# Designing a minibinder for DnaJ

The target is the bacterial molecular chaperone DnaJ.

Target sequence: MEVAMFDELSSEDEKKKWLFKENIRLQELSRNLEDERKLIEIQMGMLQRQQSKNMLLKKQLESQRDLFEQKWNILERETRQLAIDKDKFEREKLIYKDKVYREARRSMSNAENVKIFFKGVEDTASLKKRYKALLKIYHPDNMHGDKELLQAINTEYERLSRFYLGT

Starting binder: SEAEREEYLRFLRVLRESIAFRLESYLNSAREEYRDNGPEMSPEELREFRDDVKEGADDYRLFIRILDEARAAAEAS

Modelled complex:
Amino acid sequence: MEVAMFDELSSEDEKKKWLFKENIRLQELSRNLEDERKLIEIQMGMLQRQQSKNMLLKKQLESQRDLFEQKWNILERETRQLAIDKDKFEREKLIYKDKVYREARRSMSNAENVKIFFKGVEDTASLKKRYKALLKIYHPDNMHGDKELLQAINTEYERLSRFYLGT
Amino acid sequence: SEAEREEYLRFLRVLRESIAFRLESYLNSAREEYRDNGPEMSPEELREFRDDVKEGADDYRLFIRILDEARAAAEAS
């Protein structure tokens, strides 16, 4: 009877011992889980701050991109306008050149007006030099198809050539 | 008469502008030839090129001077 009671008491002491150890184990586990939970909260806070920084950086980059695109579009429009203005200027030069040549031909239809080209000629040598210079300037390929100007120059050259040769 | 003098001055101005245009075209053509062929020219060839361009340009400038003197004379009368 005492051996059976002693065995039961011994079994009760082992159960209490086991429950005490188990309680310590559960308290330690609970403390470790709380420490992990706090660490996770710190890590989540860091992640949220990093996400906020990334969001602000993204908005900054989008604003810089939009500003760059705006400046690029202005530059593109100005470059196109410059090309248009250059093309207009080249056409205006051609129109002005044609106007000057037409006015010169109209004014030179009078044979007296070509005498100005030979002003200051005093001998056959200077006459020939002046005439060669005029032929270079008014070469048929460079004339606007005005034979009357070249004929007037040739006529005055022949008249002056006879004068200086004494024929 | 005054009308004849004004027409003569207009003639001198138009002719001067025509010759000045031809001079500028001549000089532009010379600049393009130098740009295309200049790197391959010897020092002697480059001197000859410059002298030829100057001689041609001086012919144009002579006629511009003649026209300027004629205009000055007509304006003084």
């Amino acid at each position: 009877m005492e051996v059976a009671m002693f065995d039961e008491l011994s079994s009760e002491d082992e159960k209490k011992k086991w429950l005490f150890k188990e309680n310590i184990r559960l308290q330690e586990l609970s403390r470790n889980l709380e420490d992990e939970r706090k660490l996770i909260e710190i890590q989540m806070g860091m992640l949220q701050r990093q996400q906020s920084k990334n969001m602000l950086l993204k908005k900054q980059l989008e604003s810089q991109r939009d500003l760059f695109e705006q400046k690029w579009n202005i530059l593109e429009r100005e470059t196109r306008q410059l090309a248009i203005d250059k093309d207009k200027f080249e056409r205006e030069k051609l129109i002005y050149k044609d106007k000057v040549y037409r006015e010169a031909r109209r004014s030179m239809s009078n044979a007296e007006n070509v005498k100005i080209f030979f002003k200051g000629v005093e001998d056959t040598a200077s006459l020939k030099k002046r005439y060669k210079a005029l032929l270079k300037i008014y070469h048929p390929d460079n004339m606007h198809g005005d034979k009357e100007l070249l004929q007037a120059i040739n006529t005055e050259y022949e008249r002056l050539s006879r004068f200086y040769l004494g024929t | 008469s005054e009308a004849e003098r004004e027409e003569y001055l207009r003639f001198l101005r138009v002719l001067r502008e025509s010759i000045a245009f031809r001079l500028e075209s001549y000089l532009n053509s010379a600049r393009e030839e130098y740009r295309d062929n200049g790197p391959e020219m010897s020092p002697e060839e480059l001197r000859e090129f410059r002298d030829d361009v100057k001689e041609g340009a001086d012919d144009y400038r002579l006629f511009i001077r003649i026209l300027d003197e004629a205009r000055a004379a007509a304006e003084a009368s």

All structures and binding outcomes here are computed, and none has been tested experimentally.

## The surface around target A104 and F117

What does L15F/L67K do, when binder L15 rests against target F117 and L67 against target I116? Predicted binding is much weaker, and the starting design remains the parent. No reliable bound arrangement emerges. A charge beside nonpolar I116 may be costly, but either replacement could be responsible.

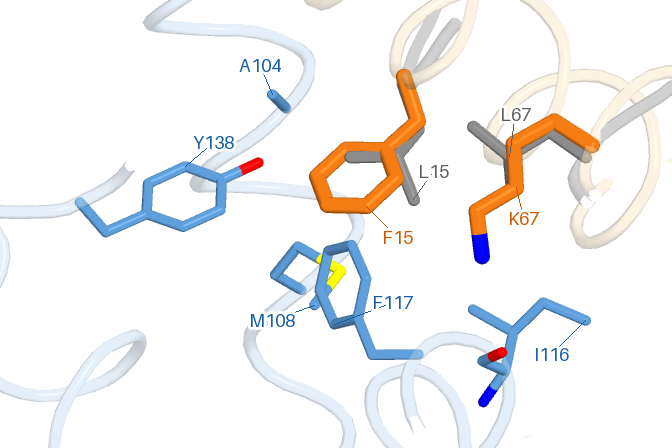
L15F/L67K laid onto the parent's pose, with old side chains gray, new ones orange, and target residues including I116 and F117 blue. Only one of the repeated predictions is pictured each time, with dashes for its possible hydrogen bonds; the text goes by what most predictions agree on, which may be fewer bonds.

What about V14I/L15F, where V14 touches target E103 and A104, and L15 touches F117? This variant is predicted to bind better and becomes the parent. I14 keeps both partners, while F15 reaches target A104, S107, M108, F117 and L149. Added nonpolar bulk may help at either position. Since F15 is tolerated here, K67 probably caused the earlier loss.

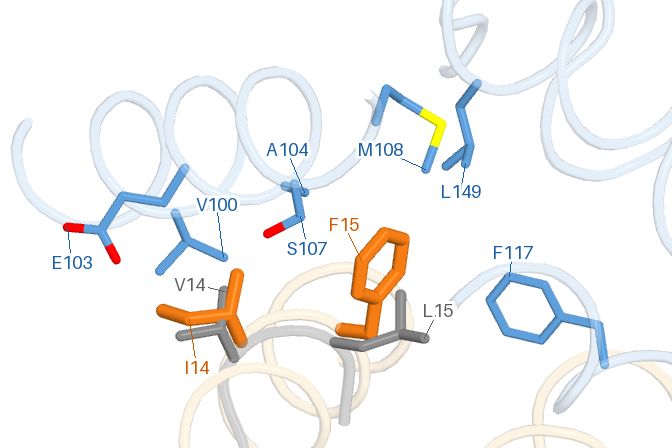
V14I/L15F beside target E103, A104, M108 and F117.

Binder I14 lies against target E103 and A104, and S18 against Y101; how does I14E/S18Y fare? It is predicted to be strongly deleterious, with no convincing complex. Glutamate may repel target E103, or tyrosine may overfill the space that serine occupies.

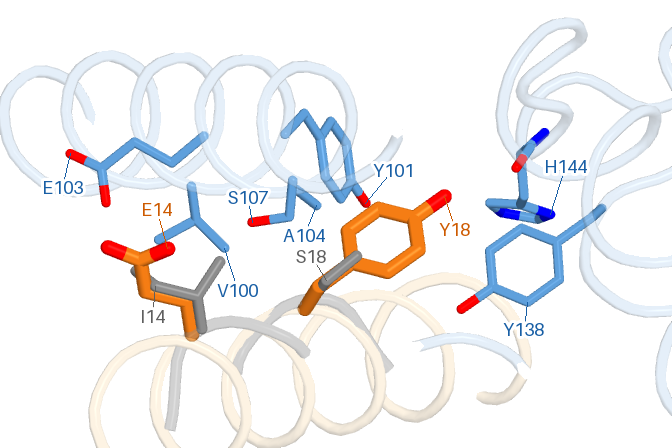
I14E/S18Y laid onto the parent's pose near target Y101, E103 and A104.

## The target's 130s helix and the stretch around N113

Binder D59 touches target A133 and forms a salt bridge with K136; what follows from D59S? The variant is predicted to bind far worse and cannot be placed with confidence. Serine is shorter and uncharged, so losing the attraction to the lysine is a likely cause.

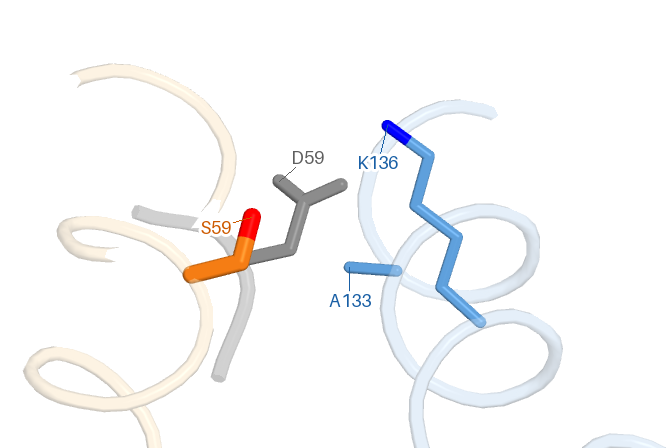
D59S beside target A133 and K136.

How does F11N/L62E compare, given that F11 meets target S107, N113 and I116, and L62 meets R130? Predicted binding is far weaker. N11 only hydrogen-bonds to target S107, E62 merely grazes R130 despite their opposite charges, and binder L67 loses I116. These polar side chains seem to be poor substitutes for nonpolar packing, though their effects are not separated.

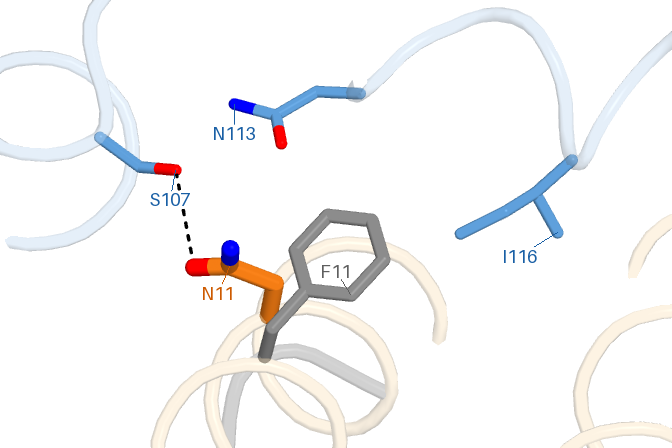
F11N beside target S107, N113 and I116.

## Along the target helix bearing K97

Binder F21 spans target K93, Y96, K97, V100 and Y101, while S25 hydrogen-bonds to K97 and touches H144; what does F21Y/S25R do? The pair is predicted to be highly deleterious. Y21 retains only target K97, and R25 finds no lasting partner. The added hydroxyl may disturb the ring's fit, or arginine may be too large and positive beside K97.

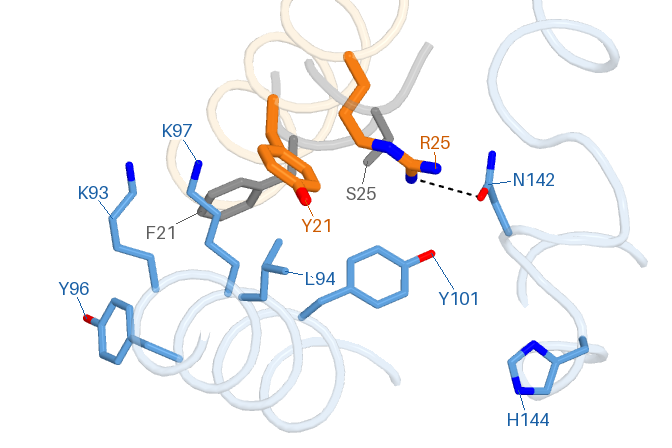
F21Y/S25R near target Y96, K97, Y101 and H144.

What happens with I14R, at the contact with target E103 and A104? Predicted binding is much weaker, and no dependable pose results. Although arginine could pair with E103, both charges have now fared badly here, suggesting a need for compact, nonpolar packing against A104.

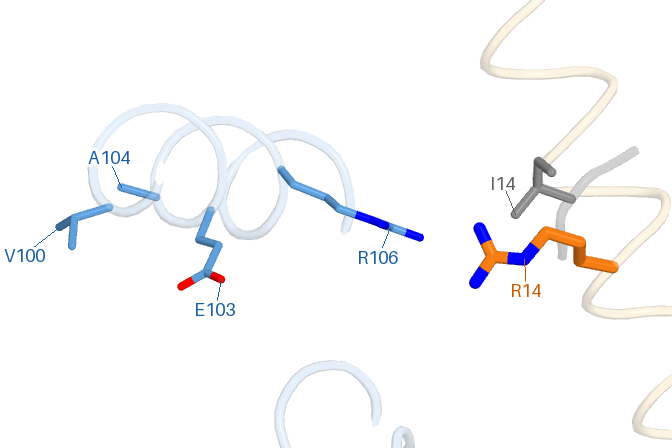
I14R near target V100, E103, A104 and R106.

## Around target I116

Binder L67 leans on target I116; how does L67R fare? It is predicted to bind far worse, with no well-defined complex. This lone replacement echoes the variant carrying K67 and suggests that I116 needs a hydrophobic neighbor.

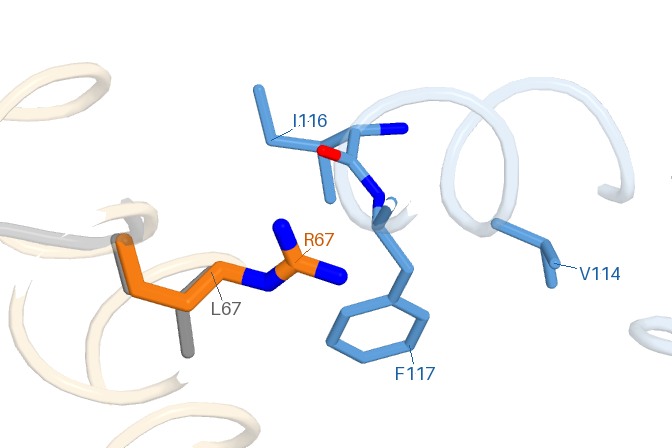
L67R laid onto the parent's pose near target V114, I116 and F117.

Binder Y8 only brushes target I116; what is the effect of Y8L? The replacement is predicted to be strongly deleterious. L8 skims target N113 and I116, and binder L12 gains I116. Farther away, binder E17 and F21 lose target V100, and F21 also loses Y101. The local contacts do not explain so large a drop, though the helix may sit differently.

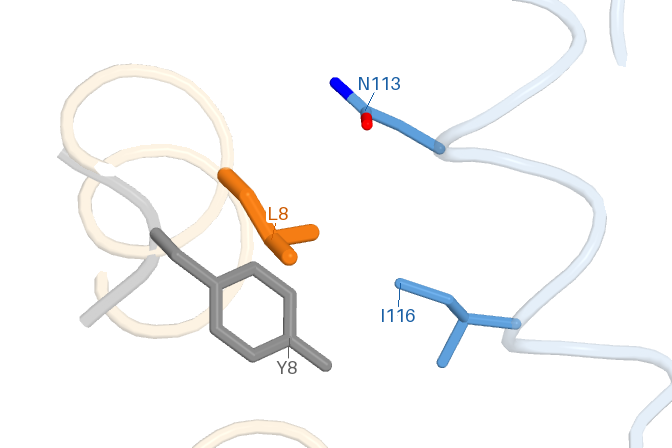
Y8L beside target N113 and I116.

## Between target Y96 and H144

What does S25Q do, where serine hydrogen-bonds to target K97 and touches H144? Predicted binding is weaker. Q25 makes no stable contact and the binder shifts, losing its hydrogen bond from E17 to target Y96 and some packing against E103 and A104. As with arginine, a long side chain seems to fit poorly here.

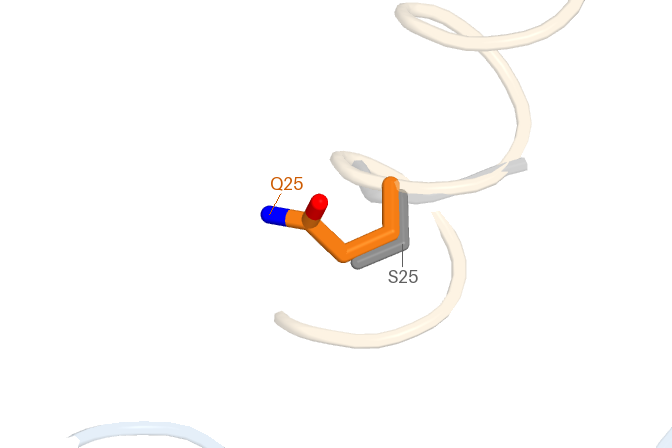
S25Q, with the parent laid onto the variant's pose and no target residue near enough to draw.

How does F21I fare, replacing the ring that spans target K93, Y96, K97, V100 and Y101? It is predicted to be beneficial, and the variant becomes the parent. I21 keeps all these partners except K93, so a compact branched side chain may fit the patch better. Binder S25 loses its hydrogen bond to target K97, which therefore appears dispensable.

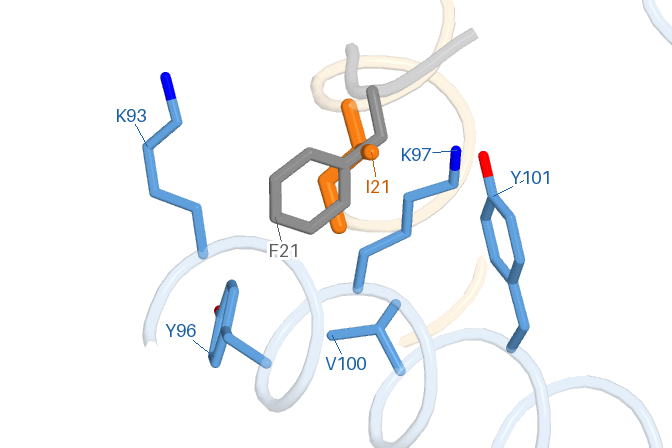
F21I among target K93, Y96, K97, V100 and Y101.

## The binder's first helix near target M108 and I116

Binder L12 lightly touches target I116, and R13 has no consistent partner; what follows from L12R/R13Q? The variant is predicted to bind much worse and has no trustworthy pose. Another charge near I116 may be to blame, but such sparse contacts leave the cause unclear.

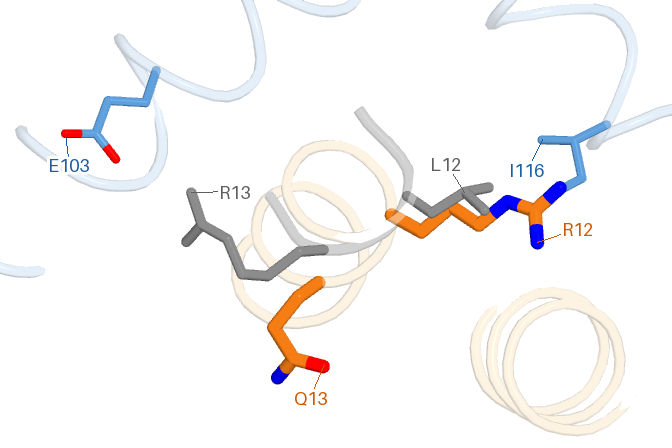
L12R/R13Q near target E103 and I116.

What about F15L/S25A, when F15 contacts target A104, M108, F117 and L149, and S25 now just grazes K97? Predicted binding is stronger, making this variant the parent. The restored L15 contacts target M108 and F117, A25 settles against H144, and binder F11 regains M108 and I116. Alanine's small size and helix preference may help, or leucine may leave F11 more room; neither replacement is tested alone.

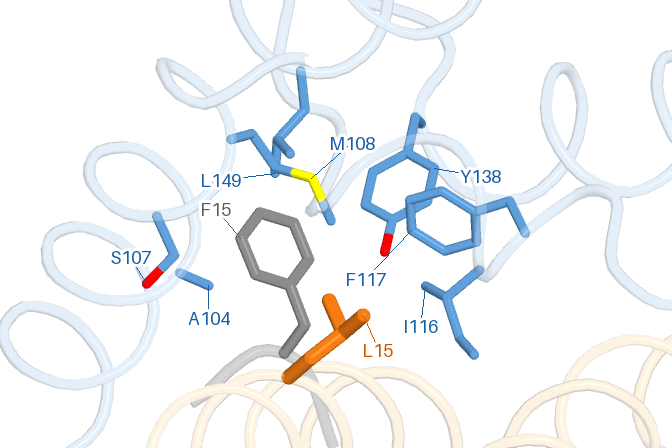
F15L near target A104, M108, F117 and L149.

## Around target Y101 and I137

Binder R22 lies against target Y101 and Y138 and hydrogen-bonds to the H144 backbone, while I66 touches I116 and K119; what does R22F/I66L do? Predicted binding is far weaker. F22 contacts target Y101, I137, Y138 and H144, but its ring cannot make that hydrogen bond. L66 moves to target F117, and binder I21 loses Y96. Either the missing polar anchor or the altered packing could account for the loss.

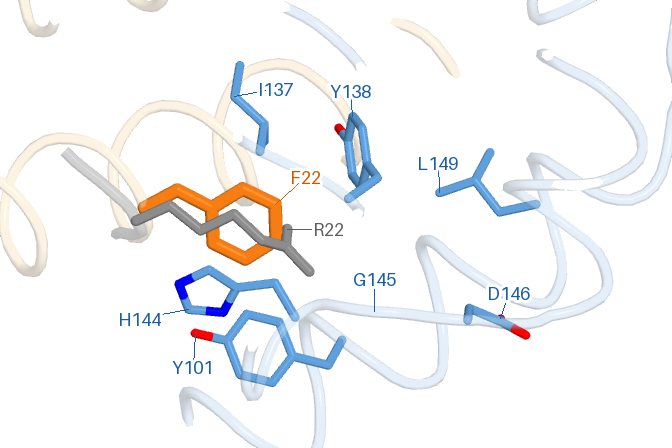
R22F among target Y101, I137, Y138 and H144.

How does I21F/Y60S compare, with I21 against target Y96, K97, V100 and Y101, and Y60 against I137? It is predicted to bind far worse, yielding no credible complex. F21 is already the less favored choice, but earlier parents dock with it, so uncovering target I137 probably adds to the damage.

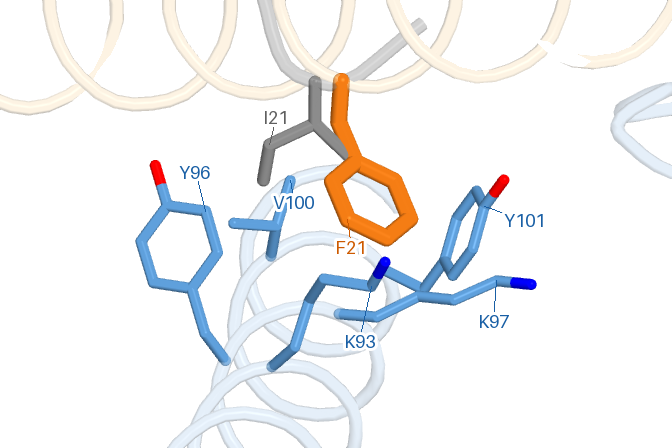
I21F near target Y96, K97, V100 and Y101.

## The target segment from S107 to N113

What does F11Y/A25S do, when F11 meets target S107, M108, N113 and I116, and A25 meets H144? The pair is predicted to be roughly neutral, and the parent stays. The binder shifts: Y11 contacts target R105, M108, N110 and A111 and hydrogen-bonds to the N110 and N113 backbones, while S25 touches target M143. These gains may be offset by losses, including the hydrogen bond from binder E17 to target Y96.

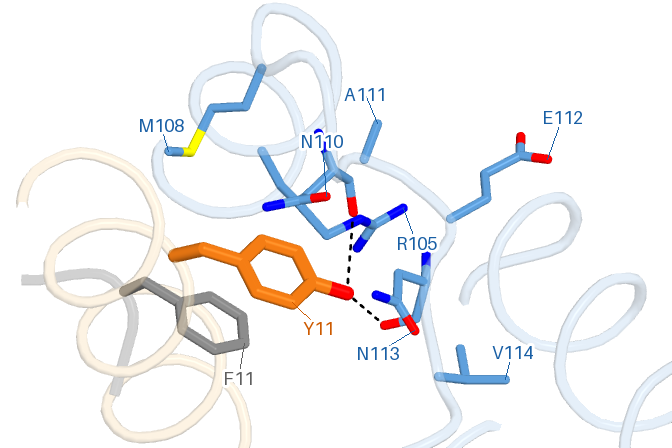
F11Y near target R105, M108, N110 and N113.

## The whole interface

The best design carries V14I/F21I/S25A and is predicted to bind far better than the starting binder.

Final sequence: SEAEREEYLRFLRILRESIAIRLEAYLNSAREEYRDNGPEMSPEELREFRDDVKEGADDYRLFIRILDEARAAAEAS

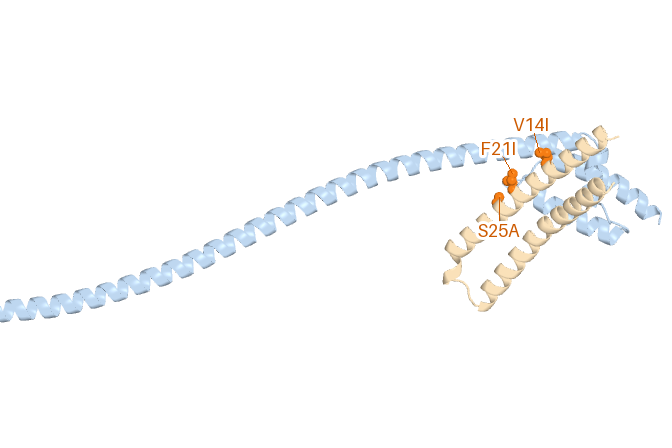
The final complex, with the target pale blue, the binder pale orange, and side chains that differ from the start as orange spheres.

On the binder's first helix, the predictions favor compact nonpolar side chains: I14 against target A104, I21 against Y96, V100 and Y101, and a small residue at 25 beside H144. An aromatic ring suits position 11, and either leucine or phenylalanine serves at 15 against target F117. On the second helix, they favor keeping Y60, L62, I66 and L67, although only L67 is tested alone. Binder F63, never replaced, packs between target F117 and I137.

Among the binder's polar residues, the predictions support retaining D59 near target K136 and probably R22 near the H144 backbone. They argue against charge at position 14 or beside target I116, long side chains at 25, and leucine in place of Y8.